# Reading a nanobody interface with a Shewanella DUF2057 protein

The starting design is a 117-residue nanobody that sits across a sheet and a neighboring helix of its target, a DUF2057 domain-containing protein from Shewanella. All structures and binding outcomes here are computed predictions, not measurements.

Target sequence: MKKFISVIALSIASFASQAASVSFPESIEVLAVNGLSNVDSRYLELDQGQNLIEVQYRDLFETNAEDSNWVRSEPLYLYIDLETTANYKAFTPNIVSEEDAYLFIDNPTIKLNDGMGSEKQVSLMTHGQLMTKLLLSKQ

Starting nanobody: EVQLVESGGGLVQPGRSLTLSCAASGFALGALVVGWYRQAPGKQRELVAAIVSERTSYADSVKGRFTISRDNAKNSIYLQMNSLRPEDTALYYCAALDLSGSVEFYWGQGTQVTVSS

Numbering runs sequentially along each chain, without an antibody scheme. Residues belong to the nanobody unless labeled as the target's.

On the helix, V33, L47, L97 and F105 gather around target L134, whose backbone accepts a hydrogen bond from framework Y37. CDR2 spans helix and sheet: V52 lies against target Y77, H127 and L130, while S53 and R55 engage target E54. CDR3 reaches target Y79 through D98, L99 and S100. Each mutant is compared with its parent, the best design so far.

## CDR3 on the helix and CDR1 by the sheet

F105P replaces a CDR3 ring that rests on target L134 and S137. Predicted binding is essentially unchanged, and the parent stays. Proline keeps only target S137, while L97 gains target K133, suggesting that the ring is dispensable.

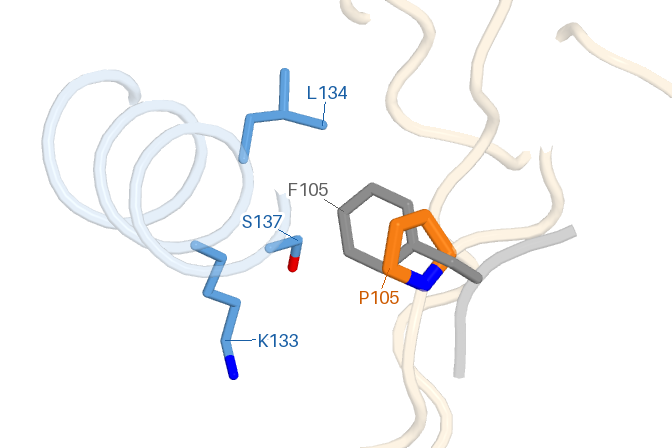
F105P beside target K133, L134 and S137, with the old side chain gray, the new one orange and target residues blue. Only one of the repeated predictions is pictured each time, with dashes for its possible hydrogen bonds; some don't hold up in repeat predictions, and the text doesn't count them.

G30E+A31D+S57L+S100T alters two CDR1 residues that graze the area around target N34 and L52, a serine hydrogen-bonded to target H127, and another resting on target Y79. The mutant ranks far worse. It cannot be placed reliably, so no contacts explain the result, though crowding carboxylates against the sheet could be costly.

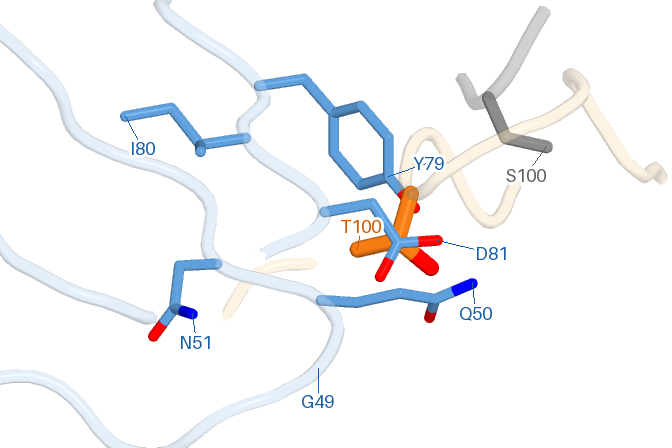
S100T laid onto the parent's pose, near target Q50, N51 and Y79.

## CDR2 around the target's glutamate

V52P+E54G+D98P+F105L changes the valine between sheet and helix, a glutamate bonded to target S37, an aspartate bonded to target Q50 and Y79, and the ring on target L134. Predicted binding is reduced. P52 trades target Y77 for target M131, G54 and P98 contribute little contact, L105 keeps only target S137, and S53 loses its bond to target E54. Lost hydrogen bonds and proline's rigid backbone may both matter.

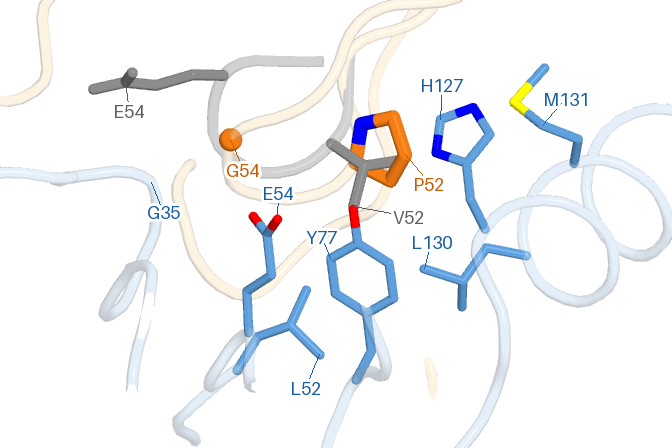
V52P and E54G with target E54, Y77, H127 and L130.

R55L removes an arginine that forms a salt bridge with target E54 and leans on target P75. The calculation strongly disfavors it, yielding no dependable pose. Leucine has neither arginine's charge nor its reach, and since this substitution comes alone, the salt bridge is a likely anchor.

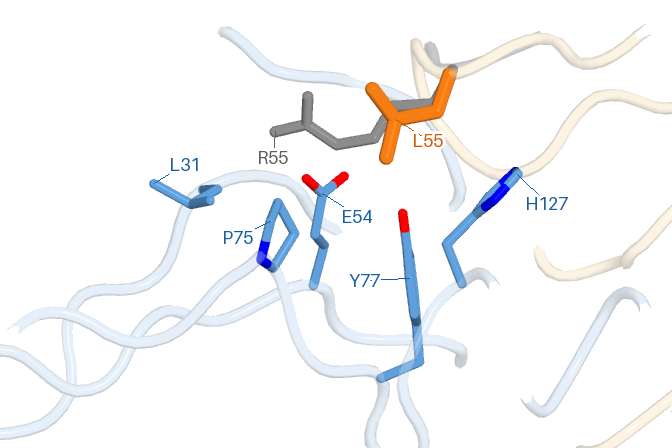
R55L superimposed on the parent's pose, with target E54, P75 and H127.

## The rim of the interface

V103S changes a CDR3 residue that only brushes target K133 and S137. Predicted binding is improved, and this mutant becomes the parent. S103 hydrogen-bonds to target K133, which L97 now also touches; A31 gains target N51, and L47 leaves target L134. The new bond need not be the cause, since simply removing a branched, hydrophobic side chain may suit this loop.

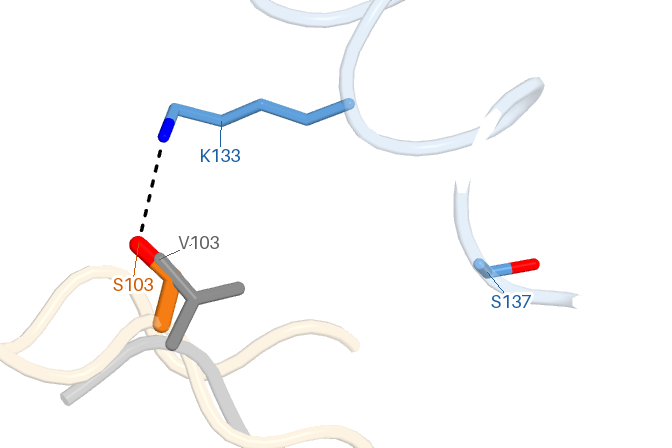
V103S next to target K133 and S137.

In F27H+L32Y+E54I+F105M, the outgoing F27 rests on target Q50, L32 grazes target L52, E54 hydrogen-bonds to target S37, and F105 lies on the helix. The mutant is expected to be a much stronger binder, and all four substitutions are carried forward. H27 and Y32 both hydrogen-bond to target Q50, whose amide can donate and accept. I54 covers target A32, G35, S37 and E54, and M105 preserves the helix contacts, although D98 loses its bond to target Y79. Removing a negative charge near target E54 plausibly helps, as may the polar CDR1, but no substitution can be credited alone.

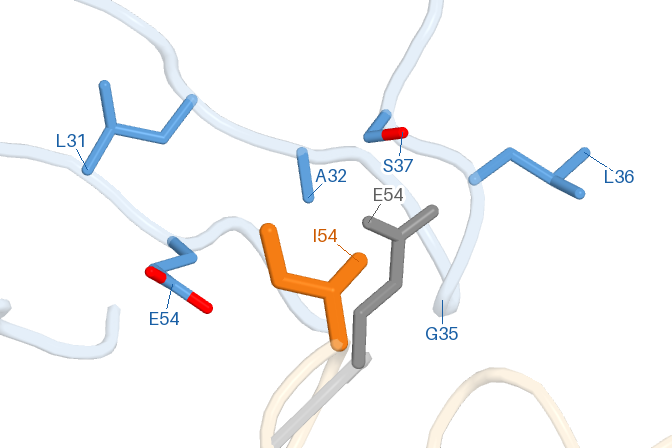
E54I among target A32, G35, S37 and E54.

S103L replaces the serine bonded to target K133. It ranks about level with the parent and is not kept. Leucine merely skims the lysine, so that hydrogen bond seems to count for little in this background.

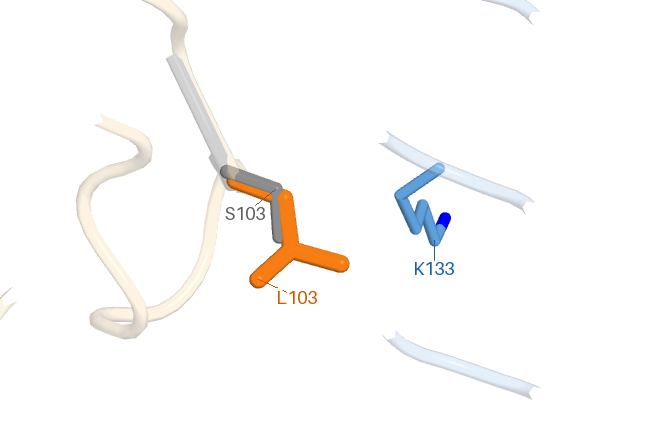
S103L beside target K133.

G30S adds a small side chain where glycine lightly meets target N34, G35 and L52. The calculation has no clear preference, so glycine stays. S30 settles against target N34, and V33 and L47 gain helix contacts while V52 loses some, shifts that may cancel.

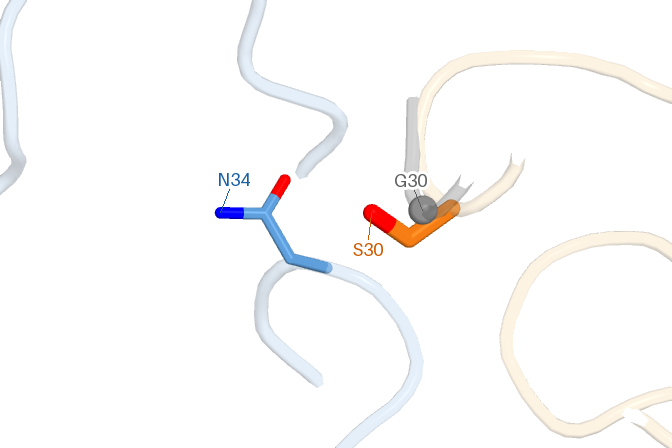
G30S beside target N34.

## Between the sheet and the helix

G30R+A31G+V52L+I54G changes that same glycine, the alanine on target Q50 and N51, the valine on target Y77, H127 and L130, and the isoleucine over target A32. It is predicted to diminish binding. R30 reaches target N34 and the backbone of target Q48, L52 shifts along the helix, and G31 makes only faint contact. G54 bonds to target E54 through its backbone, but Y32 and S53 lose their hydrogen bonds. The gains apparently fail to repay those bonds and the packing that the glycines give up.

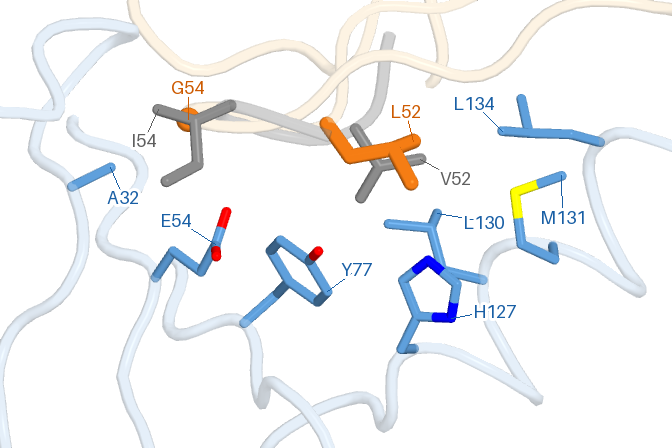
V52L and I54G with target A32, E54, Y77, L130 and M131.

S57H enlarges a CDR2 serine lying against target M131. Predicted binding is about the same, and the parent is retained. Histidine touches the same methionine, which suggests spare room here but little reward for filling it.

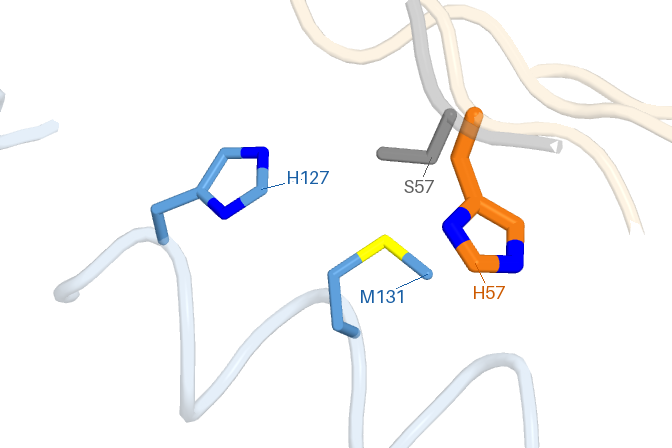
S57H near target H127 and M131.

S53L+S57F+L99M+S103G replaces the serines bonded to target E54 and K133, the serine on target M131, and a leucine against target L52, Y79 and M125. This mutant ranks worse. L53 spreads over the sheet, F57 adds target H127, M99 adds target L130, and G103 hardly reaches target K133. The extra packing may not compensate for hydrogen bonds lost between position 53 and target E54 and between Y32 and target Q50.

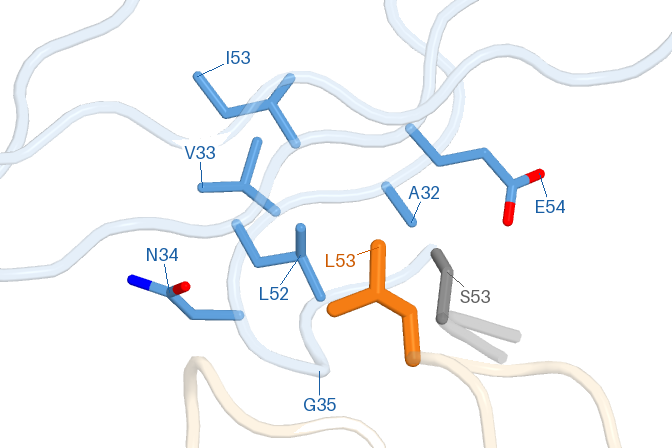
S53L against target A32, N34, L52 and E54.

A31Y+V33F+R55N+D98H enlarges the alanine on target Q50 and N51 and the valine on target L134, and replaces the charged partners of target E54 and Q50. A weaker binder is expected. Y31 keeps target Q50, F33 covers more helix, N55 hydrogen-bonds to target E54 and Y77, and H98 rests on target Y79. Likely costs are the salt bridge and the bonds from D98 and Y32 to target Q50. Asparagine's polar contacts may explain why a pose survives here, unlike with R55L.

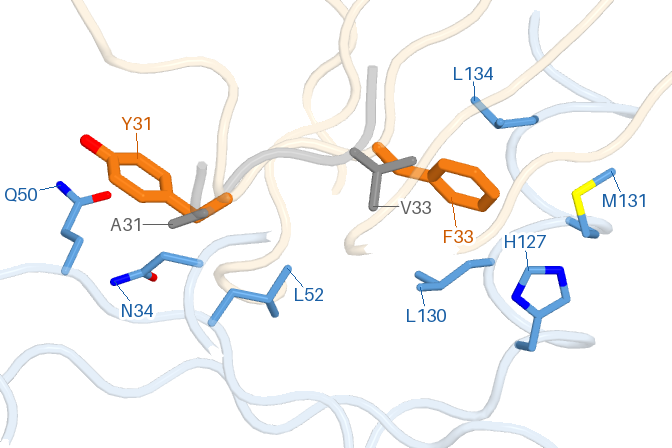
A31Y and V33F with target Q50, L130, M131 and L134.

G30S+V52T+S53R+D98H alters the glycine near target N34, the valine on target Y77 and L130, and the residues hydrogen-bonded to target E54 and Q50. Predicted binding is sharply reduced, and no trustworthy placement emerges. G30S is neutral alone, so suspicion falls on the others: threonine brings a hydroxyl into a largely nonpolar site, and arginine may overfill serine's space.

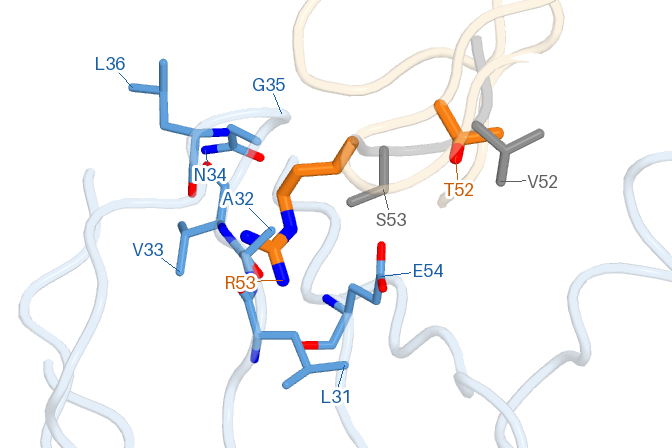
V52T and S53R laid onto the parent's pose, near target A32, N34 and E54.

G30E+V52N+I54R+L97W again changes the glycine near target N34, along with three aliphatic residues: V52 on target L130, I54 on target A32, and L97 on target K133 and L134. The calculation heavily disfavors the combination and leaves its pose uncertain. Polar groups at packing sites, or tryptophan's bulk against the helix, could be responsible, but the effects cannot be separated.

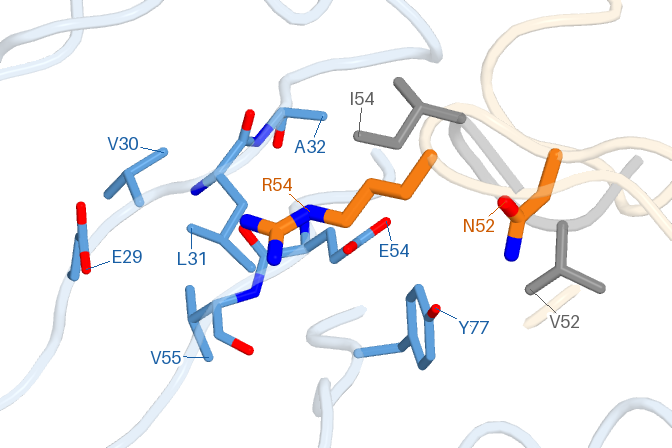
V52N and I54R superimposed on the parent's pose, with target L31, A32, E54 and Y77.

## The tips of CDR2 and CDR3

I54L+S57Y+L97V+S100V reshapes side chains resting, respectively, on the patch around target A32, on target M131, on target K133 and L134, and on target Y79. It ranks far below the parent. L54 loses target G35 and E54, V97 loses target K133, and Y32 no longer bonds to target Q50, while Y57 and V100 keep their partners. Exact shape may matter, but these modest changes do not fully explain so large a drop.

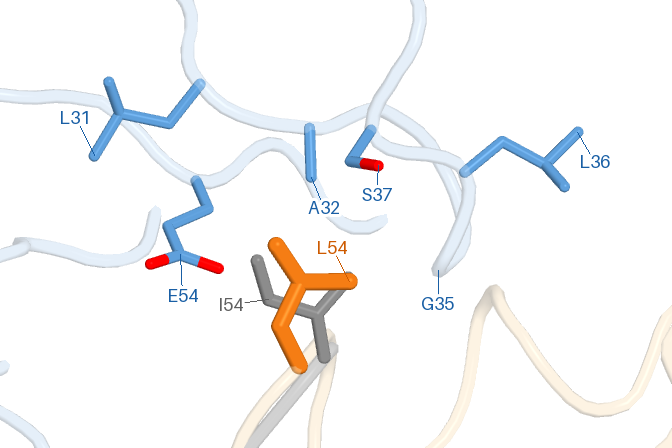
I54L among target A32, G35, S37 and E54.

S100G removes the side chain lying on target Y79. Predicted binding is effectively unchanged, so serine remains. Glycine scarcely meets the ring, implying that this contact contributes little.

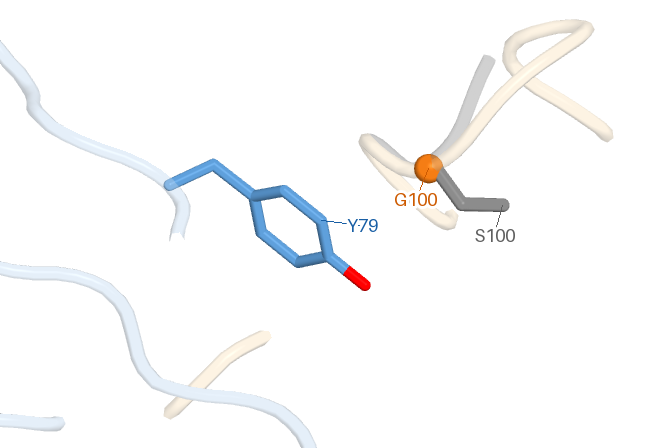
S100G beside target Y79.

S103G takes away the hydroxyl bonded to target K133. The mutant is neither favored nor disfavored, and the parent stands. Glycine makes no lasting target contact. With serine, leucine and glycine ranking alike, the earlier gain from V103S may reflect the loss of valine, or a bond that mattered only in the earlier background.

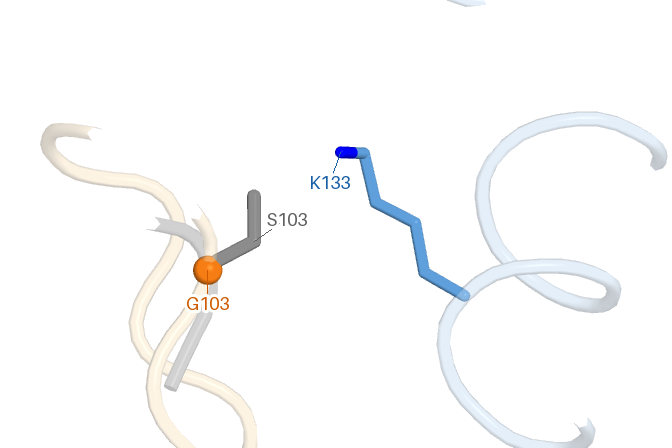
S103G beside target K133.

## The whole interface

The best design overall is F27H+L32Y+E54I+V103S+F105M. It ranks far better than the start, and its interface is predicted with confidence.

Final nanobody: EVQLVESGGGLVQPGRSLTLSCAASGHALGAYVVGWYRQAPGKQRELVAAIVSIRTSYADSVKGRFTISRDNAKNSIYLQMNSLRPEDTALYYCAALDLSGSSEMYWGQGTQVTVSS

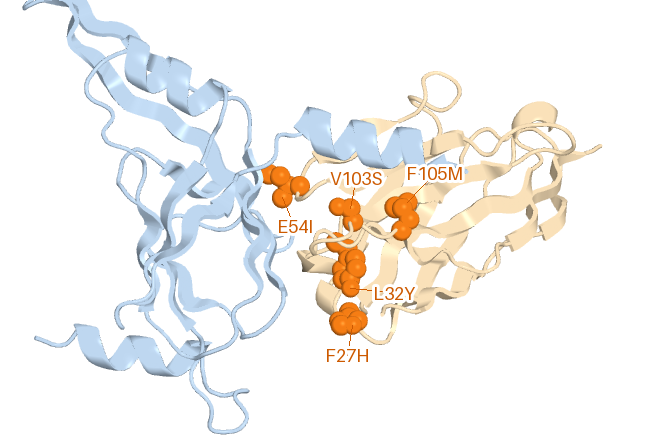
The final complex, with the target pale blue, the nanobody pale orange and side chains that differ from the start as orange spheres.

The predictions favor a binder that combines hydrophobic cover for the helix with polar partners for the sheet. V33, L47, A50, V52, L97 and M105 supply that cover around target L130, M131, L134 and L135, while L99 rests on target L52, Y79 and M125.

Around target E54, the favored arrangement is a positive arginine at 55, a small hydrogen-bonding serine at 53 and a nonpolar isoleucine at 54. Only the arginine is tested alone, so its support is the firmest. Target Q50 is best served by hydrogen-bonding side chains, here H27, Y32 and D98, and the Y32 bond repeatedly disappears in lower-ranked mutants.

Positions 30, 57, 100, 103 and 105 tolerate the single substitutions tried there. The calculation argues against losing the arginine's charge, and against combinations that charge positions 30 or 31, enlarge 53, put polar residues or proline at 52, or replace I54, L97 or D98. Added bulk tends not to improve predicted binding when it comes at the expense of the polar contacts with target Q50 and E54.